# Shaping a nanobody against a DUF1127 protein

A leucine flanked by acidic residues lies at the centre of this site on a DUF1127 domain-containing protein from Rhodobacterales. It belongs to a mostly helical surface, and the starting nanobody touches it with two loops. Every structure and outcome here comes from computational prediction, and no binding has been measured.

Target sequence: MAYANITEHLGHGLTARIRTALDAYKAARTQRAEYRRTVDELSNLSDRELTDLGLGRYDIPEVARRHVYGH

Starting nanobody: QVQLVESGGGLVQAGDSLTLSCAASGRTFSIKVMGWFRQHPGKEREFVASILWSIGLSYYADSVKGRFTISRDDVKNMVYLQMNSLKPEDTAVYYCAADLRYRRKIEESDAAYWGQGTQVTVSS

The predicted pose of the binder on its target:
């Protein structure tokens, strides 16, 4: 009777740690994909369009990094 | 052929939070920027915030920076304005706007589409 609760508690702790690591990995992968997409979309804009956004072409990596990662 | 409908306005007290919503319908694929304006009594509309539709990059007026957050859900074609730490000076009719050109700020004269507006009143 009691051993089932102990086994569930131990399995729960290990499962929770694995779940946390997988969530962190998925979040990091998602952020990298979003960064690349942001850079690609801004890089495809004309110089006029970038100027209308208040950006220079050399600002794109920093702006995308701030947008996706927050600093 | 885009229709914008705002919702979420109301009467709140200073310090409260409120979220405005804007539902876009119709031929929304042509939209490049969505944004929010507000109009105080007897004044012209002023820019509040904008967001690039495709990538979610956002811009804010200085008066709301740090208190308001614009966001979008491109699956539901929704734009939101989360307004925190509201002040009596934030009292206005809030309008959703859409621009077919990339702009940091939507110019009032250049916005292609406007919503009907939603009243926000902040009492002291």
């Amino acid at each position: 009777m009691a051993y089932a609760n102990i086994t569930e508690h131990l399995g729960h702790g290990l499962t929770a740690r694995i779940r946390t690591a997988l969530d962190a990995y998925k979040a990091a992968r998602t952020q990298r994909a979003e960064y690349r997409r942001t850079v690609d979309e801004l890089s495809n804009l004309s110089d006029r369009e970038l100027t209308d956004l208040g950006l220079g072409r050399y600002d794109i990596p920093e702006v995308a990094r701030r947008h996706v990662y927050g600093h | 052929q885009v229709q914008l409908v705002e919702s979420g306005g109301g009467l709140v007290q200073a310090g409260d939070s409120l979220t405005l919503s804007c539902a876009a319908s119709g031929r929304t694929f042509s939209i490049k920027v969505m944004g929010w304006f507000r109009q105080h009594p007897g004044k012209e509309r002023e820019f509040v915030a904008s967001i690039l539709w495709s990538i979610g990059l956002s811009y804010y007026a200085d008066s709301v920076k740090g208190r308001f957050t614009i966001s979008r859900d491109d699956v539901k074609n929704m734009v939101y304005l989360q307004m925190n730490s509201l002040k009596p000076e934030d009292t206005a009719v809030y309008y959703c706007a859409a621009d077919l050109r990339y702009r940091r700020k939507i110019e009032e004269s250049d916005a292609a589409y406007w919503g009907q507006g939603t009243q926000v009143t902040v009492s002291s």

Numbering runs sequentially along each chain and follows no antibody scheme. The central leucine is target Leu53, met by binder Leu52 from the CDR2 loop and by Tyr102 and Arg104 from CDR3. Binder Ser54, Ile55 and Leu57 extend the footprint to target Arg37, Thr38, Glu41, Leu42, Val63 and His67, while binder Arg101 forms a salt bridge with target Asp52. Each candidate is made from the incumbent, the best design so far, and compared with it.

## L52Y and R103H

With L52Y in CDR2 and R103H in CDR3, the candidate ranks lower than the starting design. Binder Leu52 originally rests on target Leu53, while binder Arg103 only grazes target Asp52 and Leu53. The changes add a ring and largely remove a positive charge beside an acid. The candidate has no reliable placement, so its contacts cannot show which matters.

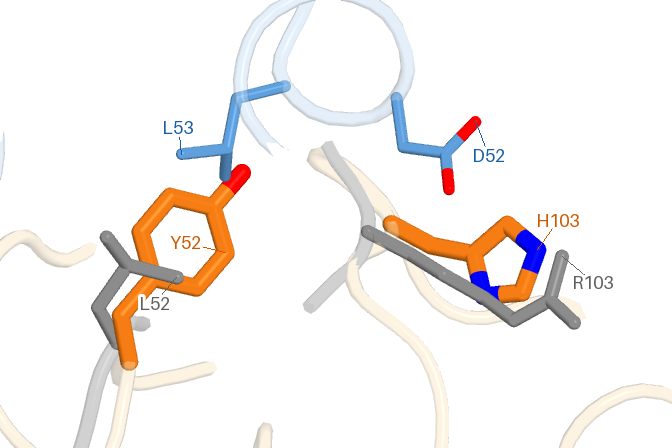
L52Y and R103H beside target Asp52 and Leu53, with old side chains gray, new ones orange and target residues blue. Throughout, dashed lines are the polar contacts of just the one model drawn; the description keeps to bonds found in a majority of the models.

## I55K and Y59F

The CDR2 pair I55K and Y59F comes out behind in the prediction. Binder Ile55 lies against target Thr38, Glu41 and Leu42, and lysine may fit that partly nonpolar surface poorly despite the nearby acid. Binder Tyr59, which loses its hydroxyl, only brushes the target. Neither replacement can be placed with confidence, and the starting design remains the incumbent.

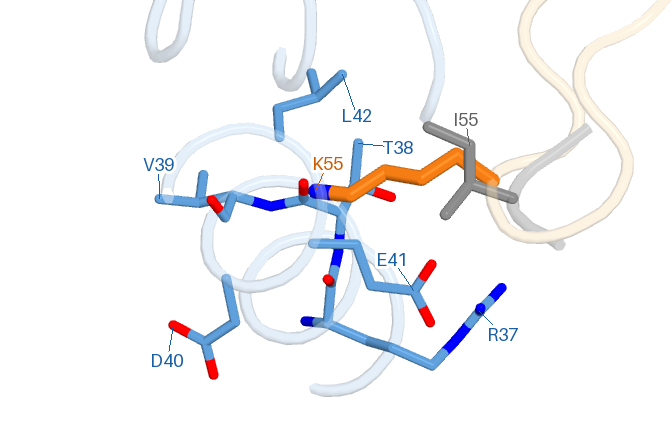
I55K, laid onto the earlier pose, near target Thr38, Glu41 and Leu42.

## L52Y and Y102R

Combining L52Y with Y102R gives a candidate expected to be a stronger binder. Binder Tyr52 keeps the leucine's contact with target Leu53 and also reaches target Glu41, packing against it and forming a hydrogen bond. In CDR3, Arg102 still covers target Leu45 and Leu53, but turns the tyrosine's simple contact with target Glu49 into a salt bridge. Binder Arg104 also gains contact with target Gly54.

Both new side chains have a carbon-rich body and a polar tip, which plausibly suits leucines bordered by acids. L52Y has already appeared in a losing pair, so its value may depend on its partner. Both changes carry forward.

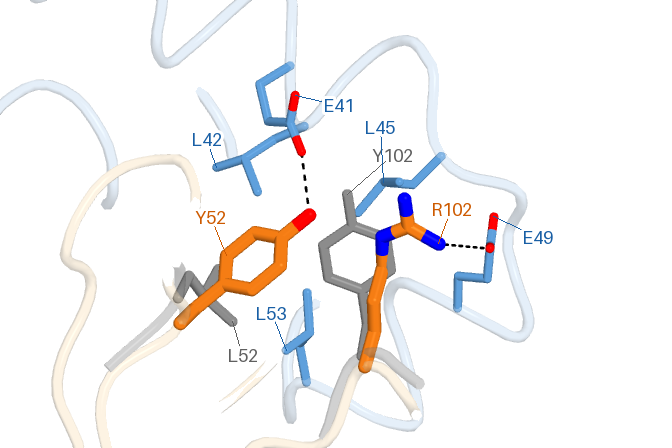
Y102R and L52Y among target Glu41, Leu42, Leu45, Glu49 and Leu53.

## D99L and R104S

After the CDR3 changes D99L and R104S, computed binding goes up. Like the arginine before it, binder Ser104 touches target Leu53 and makes a backbone-to-backbone hydrogen bond with target Asp52. It adds a hydrogen bond to the backbone of that leucine, a short-range interaction suited to a small polar residue. Binder Arg101 also regains the starting design's salt bridge with target Asp52.

Binder position 99 has no lasting target contact before or after, although removing its negative charge might help near an acidic surface. The credit cannot be divided, and both changes enter the incumbent.

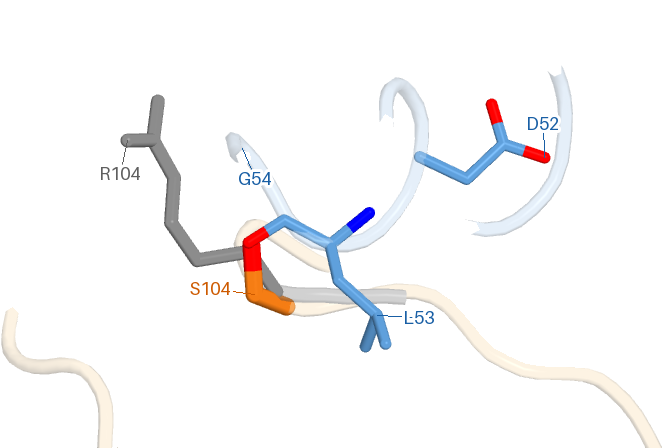
R104S next to target Asp52, Leu53 and Gly54.

## Y52L and S104F

The candidate carrying Y52L and S104F ranks far lower. In the incumbent, Tyr52 spans target Glu41, Leu45 and Leu53, and leucine cannot supply its side-chain hydrogen bond. Phenylalanine at binder position 104 may also crowd the target backbone. No trustworthy complex emerges to test either idea.

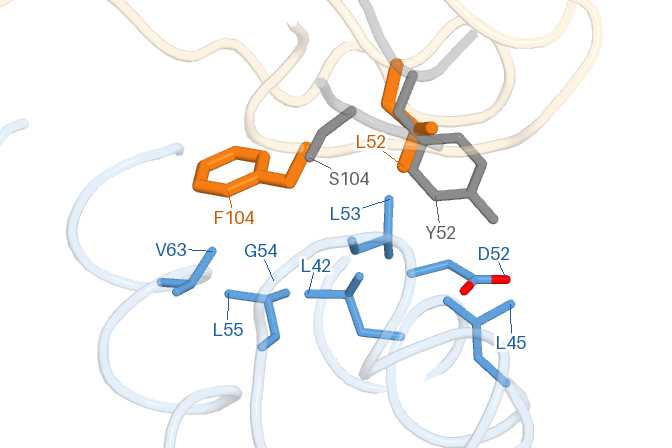
S104F and Y52L with target Leu42, Leu45, Asp52, Leu53 and Gly54.

## S54G and S104T

S54G together with S104T is expected to make a much weaker binder, and its position on the target is unresolved. Binder Ser54 hydrogen-bonds to target Glu41 and has a backbone hydrogen bond with target Arg37. Glycine removes the hydroxyl and may loosen CDR2. Threonine keeps a hydroxyl at binder position 104, but its extra methyl could hinder a close approach.

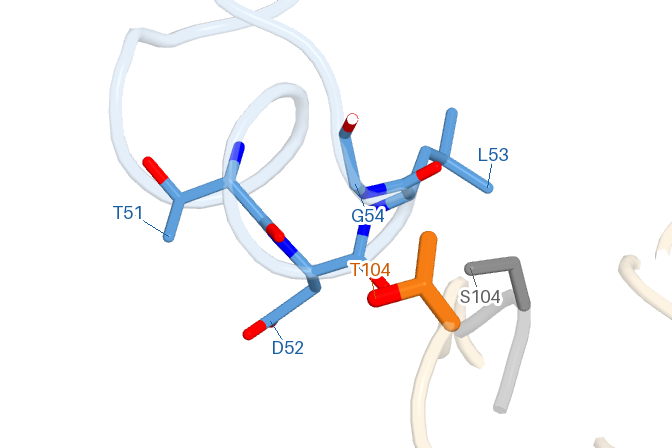
S104T, superimposed on the earlier pose, beside target Thr51, Asp52, Leu53 and Gly54.

## S54D and R102P

With S54D and R102P, computed binding drops sharply. Aspartate puts a negative charge where binder Ser54 meets target Glu41, inviting repulsion. Proline cannot reproduce the salt bridge from binder Arg102 to target Glu49, and it constrains the loop. These remain inferences, since the candidate does not dock convincingly.

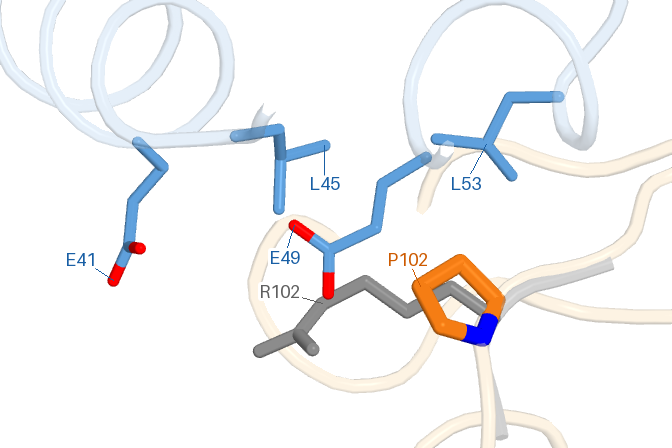
R102P near target Glu41, Leu45, Glu49 and Leu53.

## R101A and R103F

R101A and R103F leave this candidate far behind in the prediction. Both CDR3 arginines form salt bridges with target Asp52 in the incumbent, and neither replacement is charged. Any relief from removing binder Arg101 from beside the like-charged target Arg48 appears insufficient, though the new arrangement is uncertain.

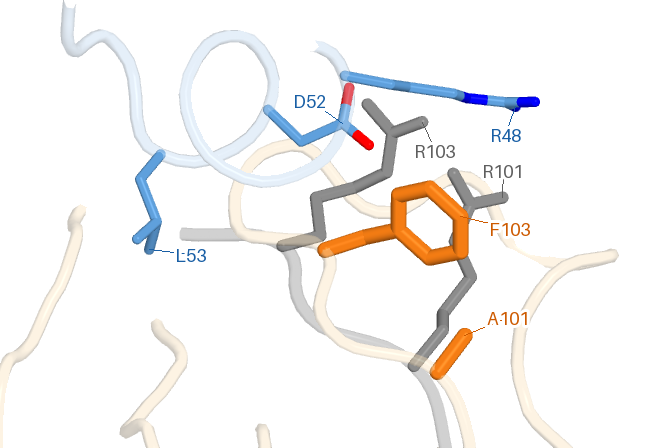
R103F and R101A opposite target Arg48, Asp52 and Leu53.

## R101W and R103E

Changing the same positions through R101W and R103E also ranks much lower, with no dependable pose. Tryptophan offers a broad surface but no charge, and glutamate brings an acid toward target Asp52. Together, these two candidates suggest that at least one of the binder's two arginines matters.

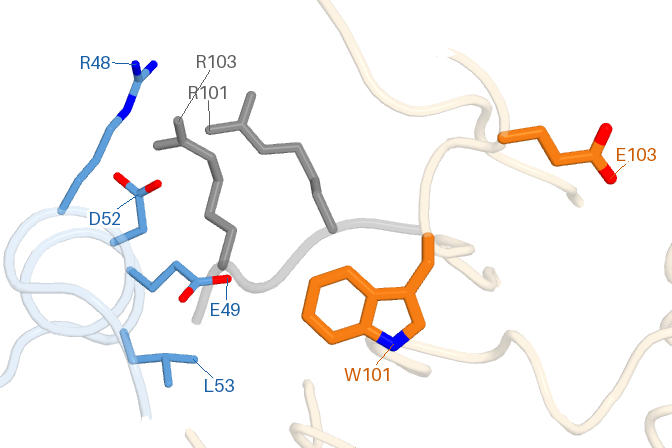
R101W and R103E, laid onto the earlier pose, with target Arg48, Glu49, Asp52 and Leu53.

## I55P and G56S

Computed binding falls steeply with the neighbouring CDR2 changes I55P and G56S. Besides covering target Thr38, Glu41 and Leu42, binder Ile55 has a backbone hydrogen bond with target His67, which binder Gly56 just skims. Adding proline and removing glycine both restrict the backbone and could reshape the turn, but the new contacts cannot be established.

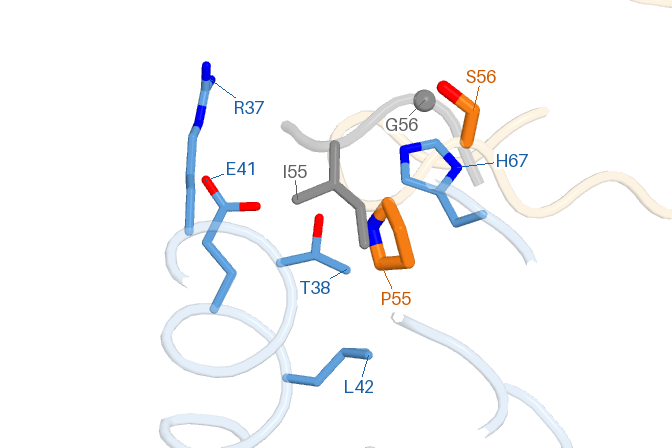
I55P and G56S beside target Arg37, Thr38, Glu41, Leu42 and His67.

## R102Y and S104R

R102Y and S104R restore two starting residues, and the candidate comes out well behind in the prediction. It gives up the side chains associated with the salt bridge to target Glu49 and the extra hydrogen bond to target Leu53, and finds no settled placement. The starting design accommodates both residues, so context seems important. Perhaps binder Tyr52 and Tyr102 compete for room over the same target leucines.

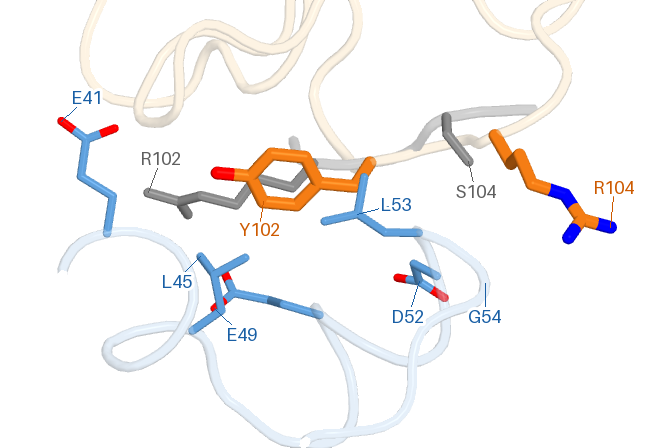
R102Y and S104R near target Leu45, Glu49, Asp52 and Leu53.

## Y52L and S104I

A much weaker binder is expected from Y52L with S104I. The incumbent's Tyr52 and Ser104 hydrogen-bond to target Glu41 and the Leu53 backbone, respectively, whereas both new side chains are purely nonpolar. Their placement is unclear, but hydrophobic contact alone seems a poor substitute.

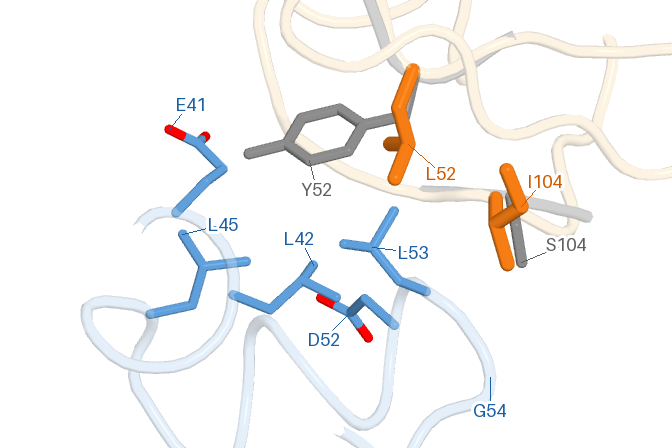
S104I and Y52L, overlaid on the earlier pose, with target Glu41, Leu45, Asp52 and Leu53.

## R101Y and R102F

The aromatic pair R101Y and R102F ranks far below the incumbent and yields no credible complex. Rings could in principle cover the target's leucines, but cannot replace the salt bridges from binder Arg101 and Arg102 to target Asp52 and Glu49. Lost charge pairing is a likely contributor.

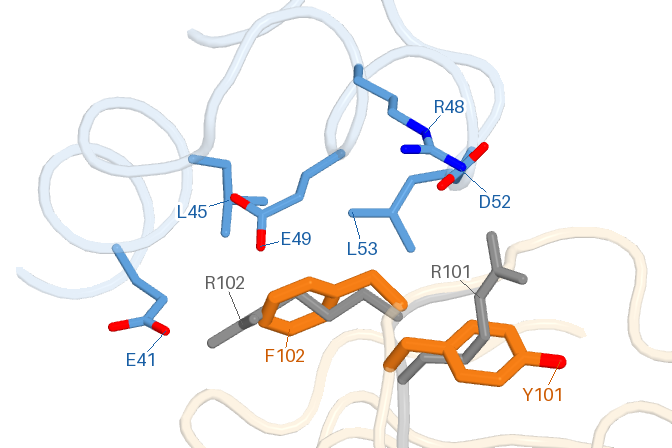
R102F and R101Y facing target Leu45, Arg48, Glu49, Asp52 and Leu53.

## I55D and R101K

I55D and R101K send computed binding down a long way. Lysine preserves the charge that binder Arg101 offers target Asp52, though with different geometry. Aspartate replaces the nonpolar contact of binder Ile55 with an acid beside target Glu41. That looks the harsher change, but the pair is not separated and its pose is doubtful.

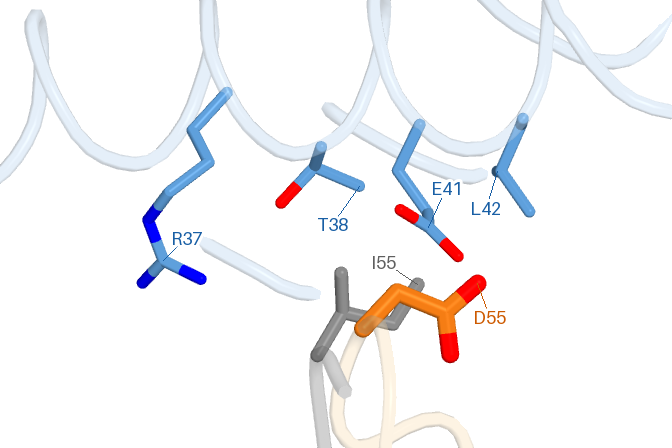
I55D, placed on the earlier pose, near target Arg37, Thr38, Glu41 and Leu42.

## F29D and E107R

With F29D in CDR1 and E107R in CDR3, the candidate comes out ahead in the prediction. Neither position holds a steady contact with the target before or after. Elsewhere, binder Tyr52 gains packing against target Leu42, and binder Arg103 against target Asp52. An indirect shift in the loops is possible, but the contacts do not explain how these changes act. Both are kept in the new incumbent.

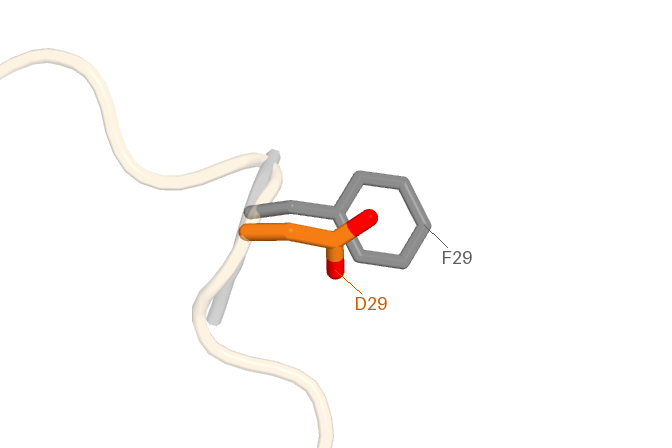
F29D, with no target residue close enough to be drawn.

## Y52V and G56H

Y52V with G56H ranks much lower than this incumbent. Binder Tyr52 now touches target Glu41, Leu42, Leu45 and Leu53, a spread that valine is probably too short to cover. Histidine adds bulk where binder Gly56 lightly meets target His67. The prediction cannot locate either new side chain securely.

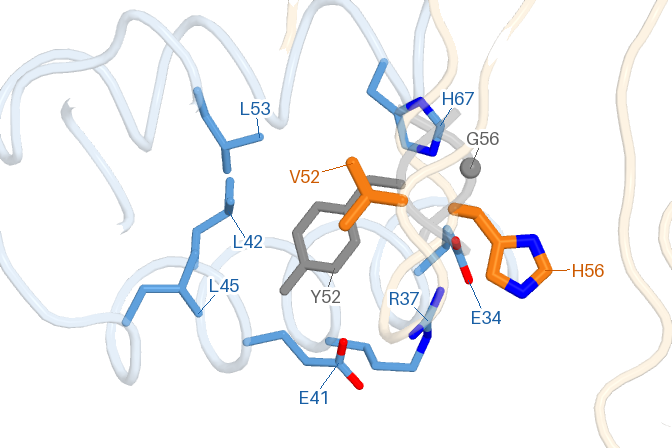
Y52V and G56H among target Glu34, Glu41, Leu42, Leu45, Leu53 and His67.

## R102S and S104D

The candidate with R102S and S104D is expected to be a far weaker binder. Serine lacks the reach and charge that binder Arg102 brings to target Leu45, Leu53 and Glu49. Binder Ser104 now hydrogen-bonds to the backbones of both target Asp52 and Leu53, where another acid may be repelled. No clear binding arrangement remains.

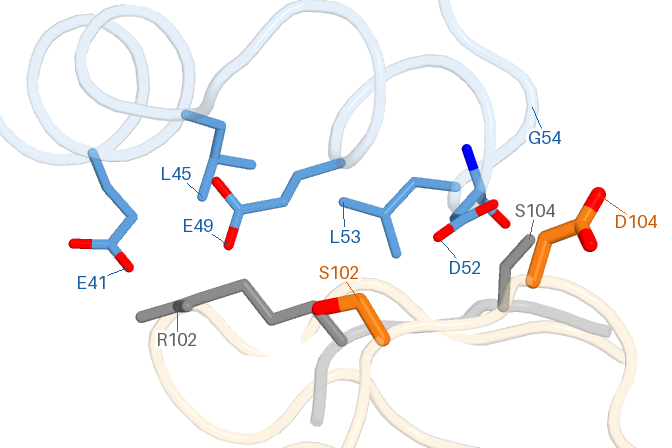
S104D and R102S beside target Leu45, Glu49, Asp52 and Leu53.

## Y52L and G56R

Pairing Y52L with G56R lowers computed binding greatly and leaves the pose uncertain. Leucine again forfeits the hydrogen bond from binder Tyr52 to target Glu41, while arginine replaces a tiny turn residue near target His67. Every return to binder Leu52 has fared badly, although always alongside another change.

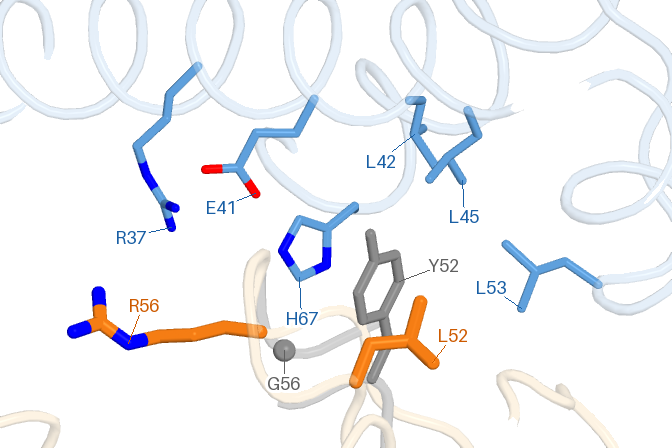
Y52L and G56R near target Glu41, Leu42, Leu45, Leu53 and His67.

## G56L and R102P

G56L and R102P finish far behind the incumbent in the prediction. Here the new contacts can be read. Where glycine only skims target His67, binder Leu56 rests against target Glu34 and forms a backbone hydrogen bond with it. Binder Pro102 touches target Glu49 and Leu53, but loses the salt bridge and the contact with target Leu45.

Binder Tyr52 also loses target Leu42 and Leu45, and binder Ile55 loses its hydrogen bond to target His67. The new contact at the edge apparently cannot repay these losses, and the incumbent stands.

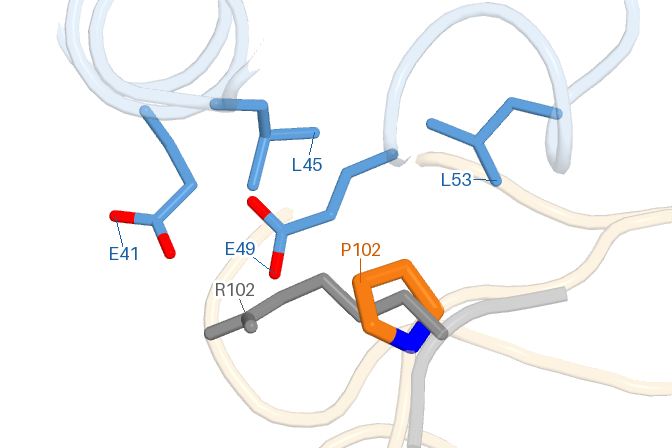
R102P with target Glu41, Leu45, Glu49 and Leu53.

## The resulting design and what the target favors

The best design carries F29D, L52Y, D99L, Y102R, R104S and E107R. It ranks far above the start, and its predicted interface is moderately confident.

Final nanobody: QVQLVESGGGLVQAGDSLTLSCAASGRTDSIKVMGWFRQHPGKEREFVASIYWSIGLSYYADSVKGRFTISRDDVKNMVYLQMNSLKPEDTAVYYCAALLRRRSKIRESDAAYWGQGTQVTVSS

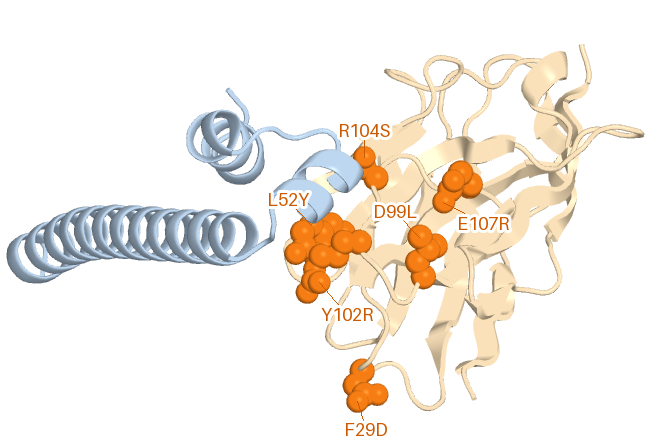
The whole final complex, with the target pale blue, the binder pale orange and side chains that differ from the start as orange spheres.

The predictions favor a binder that covers the target's leucines while pairing with the acids around them. In CDR2, that means Tyr52 spanning target Leu42, Leu45 and Leu53 and sharing target Glu41 with the small, polar binder Ser54. Nonpolar binder Ile55 and Leu57 supply further packing on either side of a flexible Gly56.

In CDR3, they favor long, positive side chains: Arg102 across the leucines to target Glu49, and binder Arg101 and Arg103 at target Asp52. A small serine at binder position 104 suits the nearby target backbone.

They disfavor removing those positive charges, placing acids opposite target Glu41 or Asp52, introducing proline into the contact loops, shortening binder Tyr52, or enlarging binder Gly56 or Ser104. Because the changes come in pairs, these preferences are better supported as a pattern than as rules for single residues.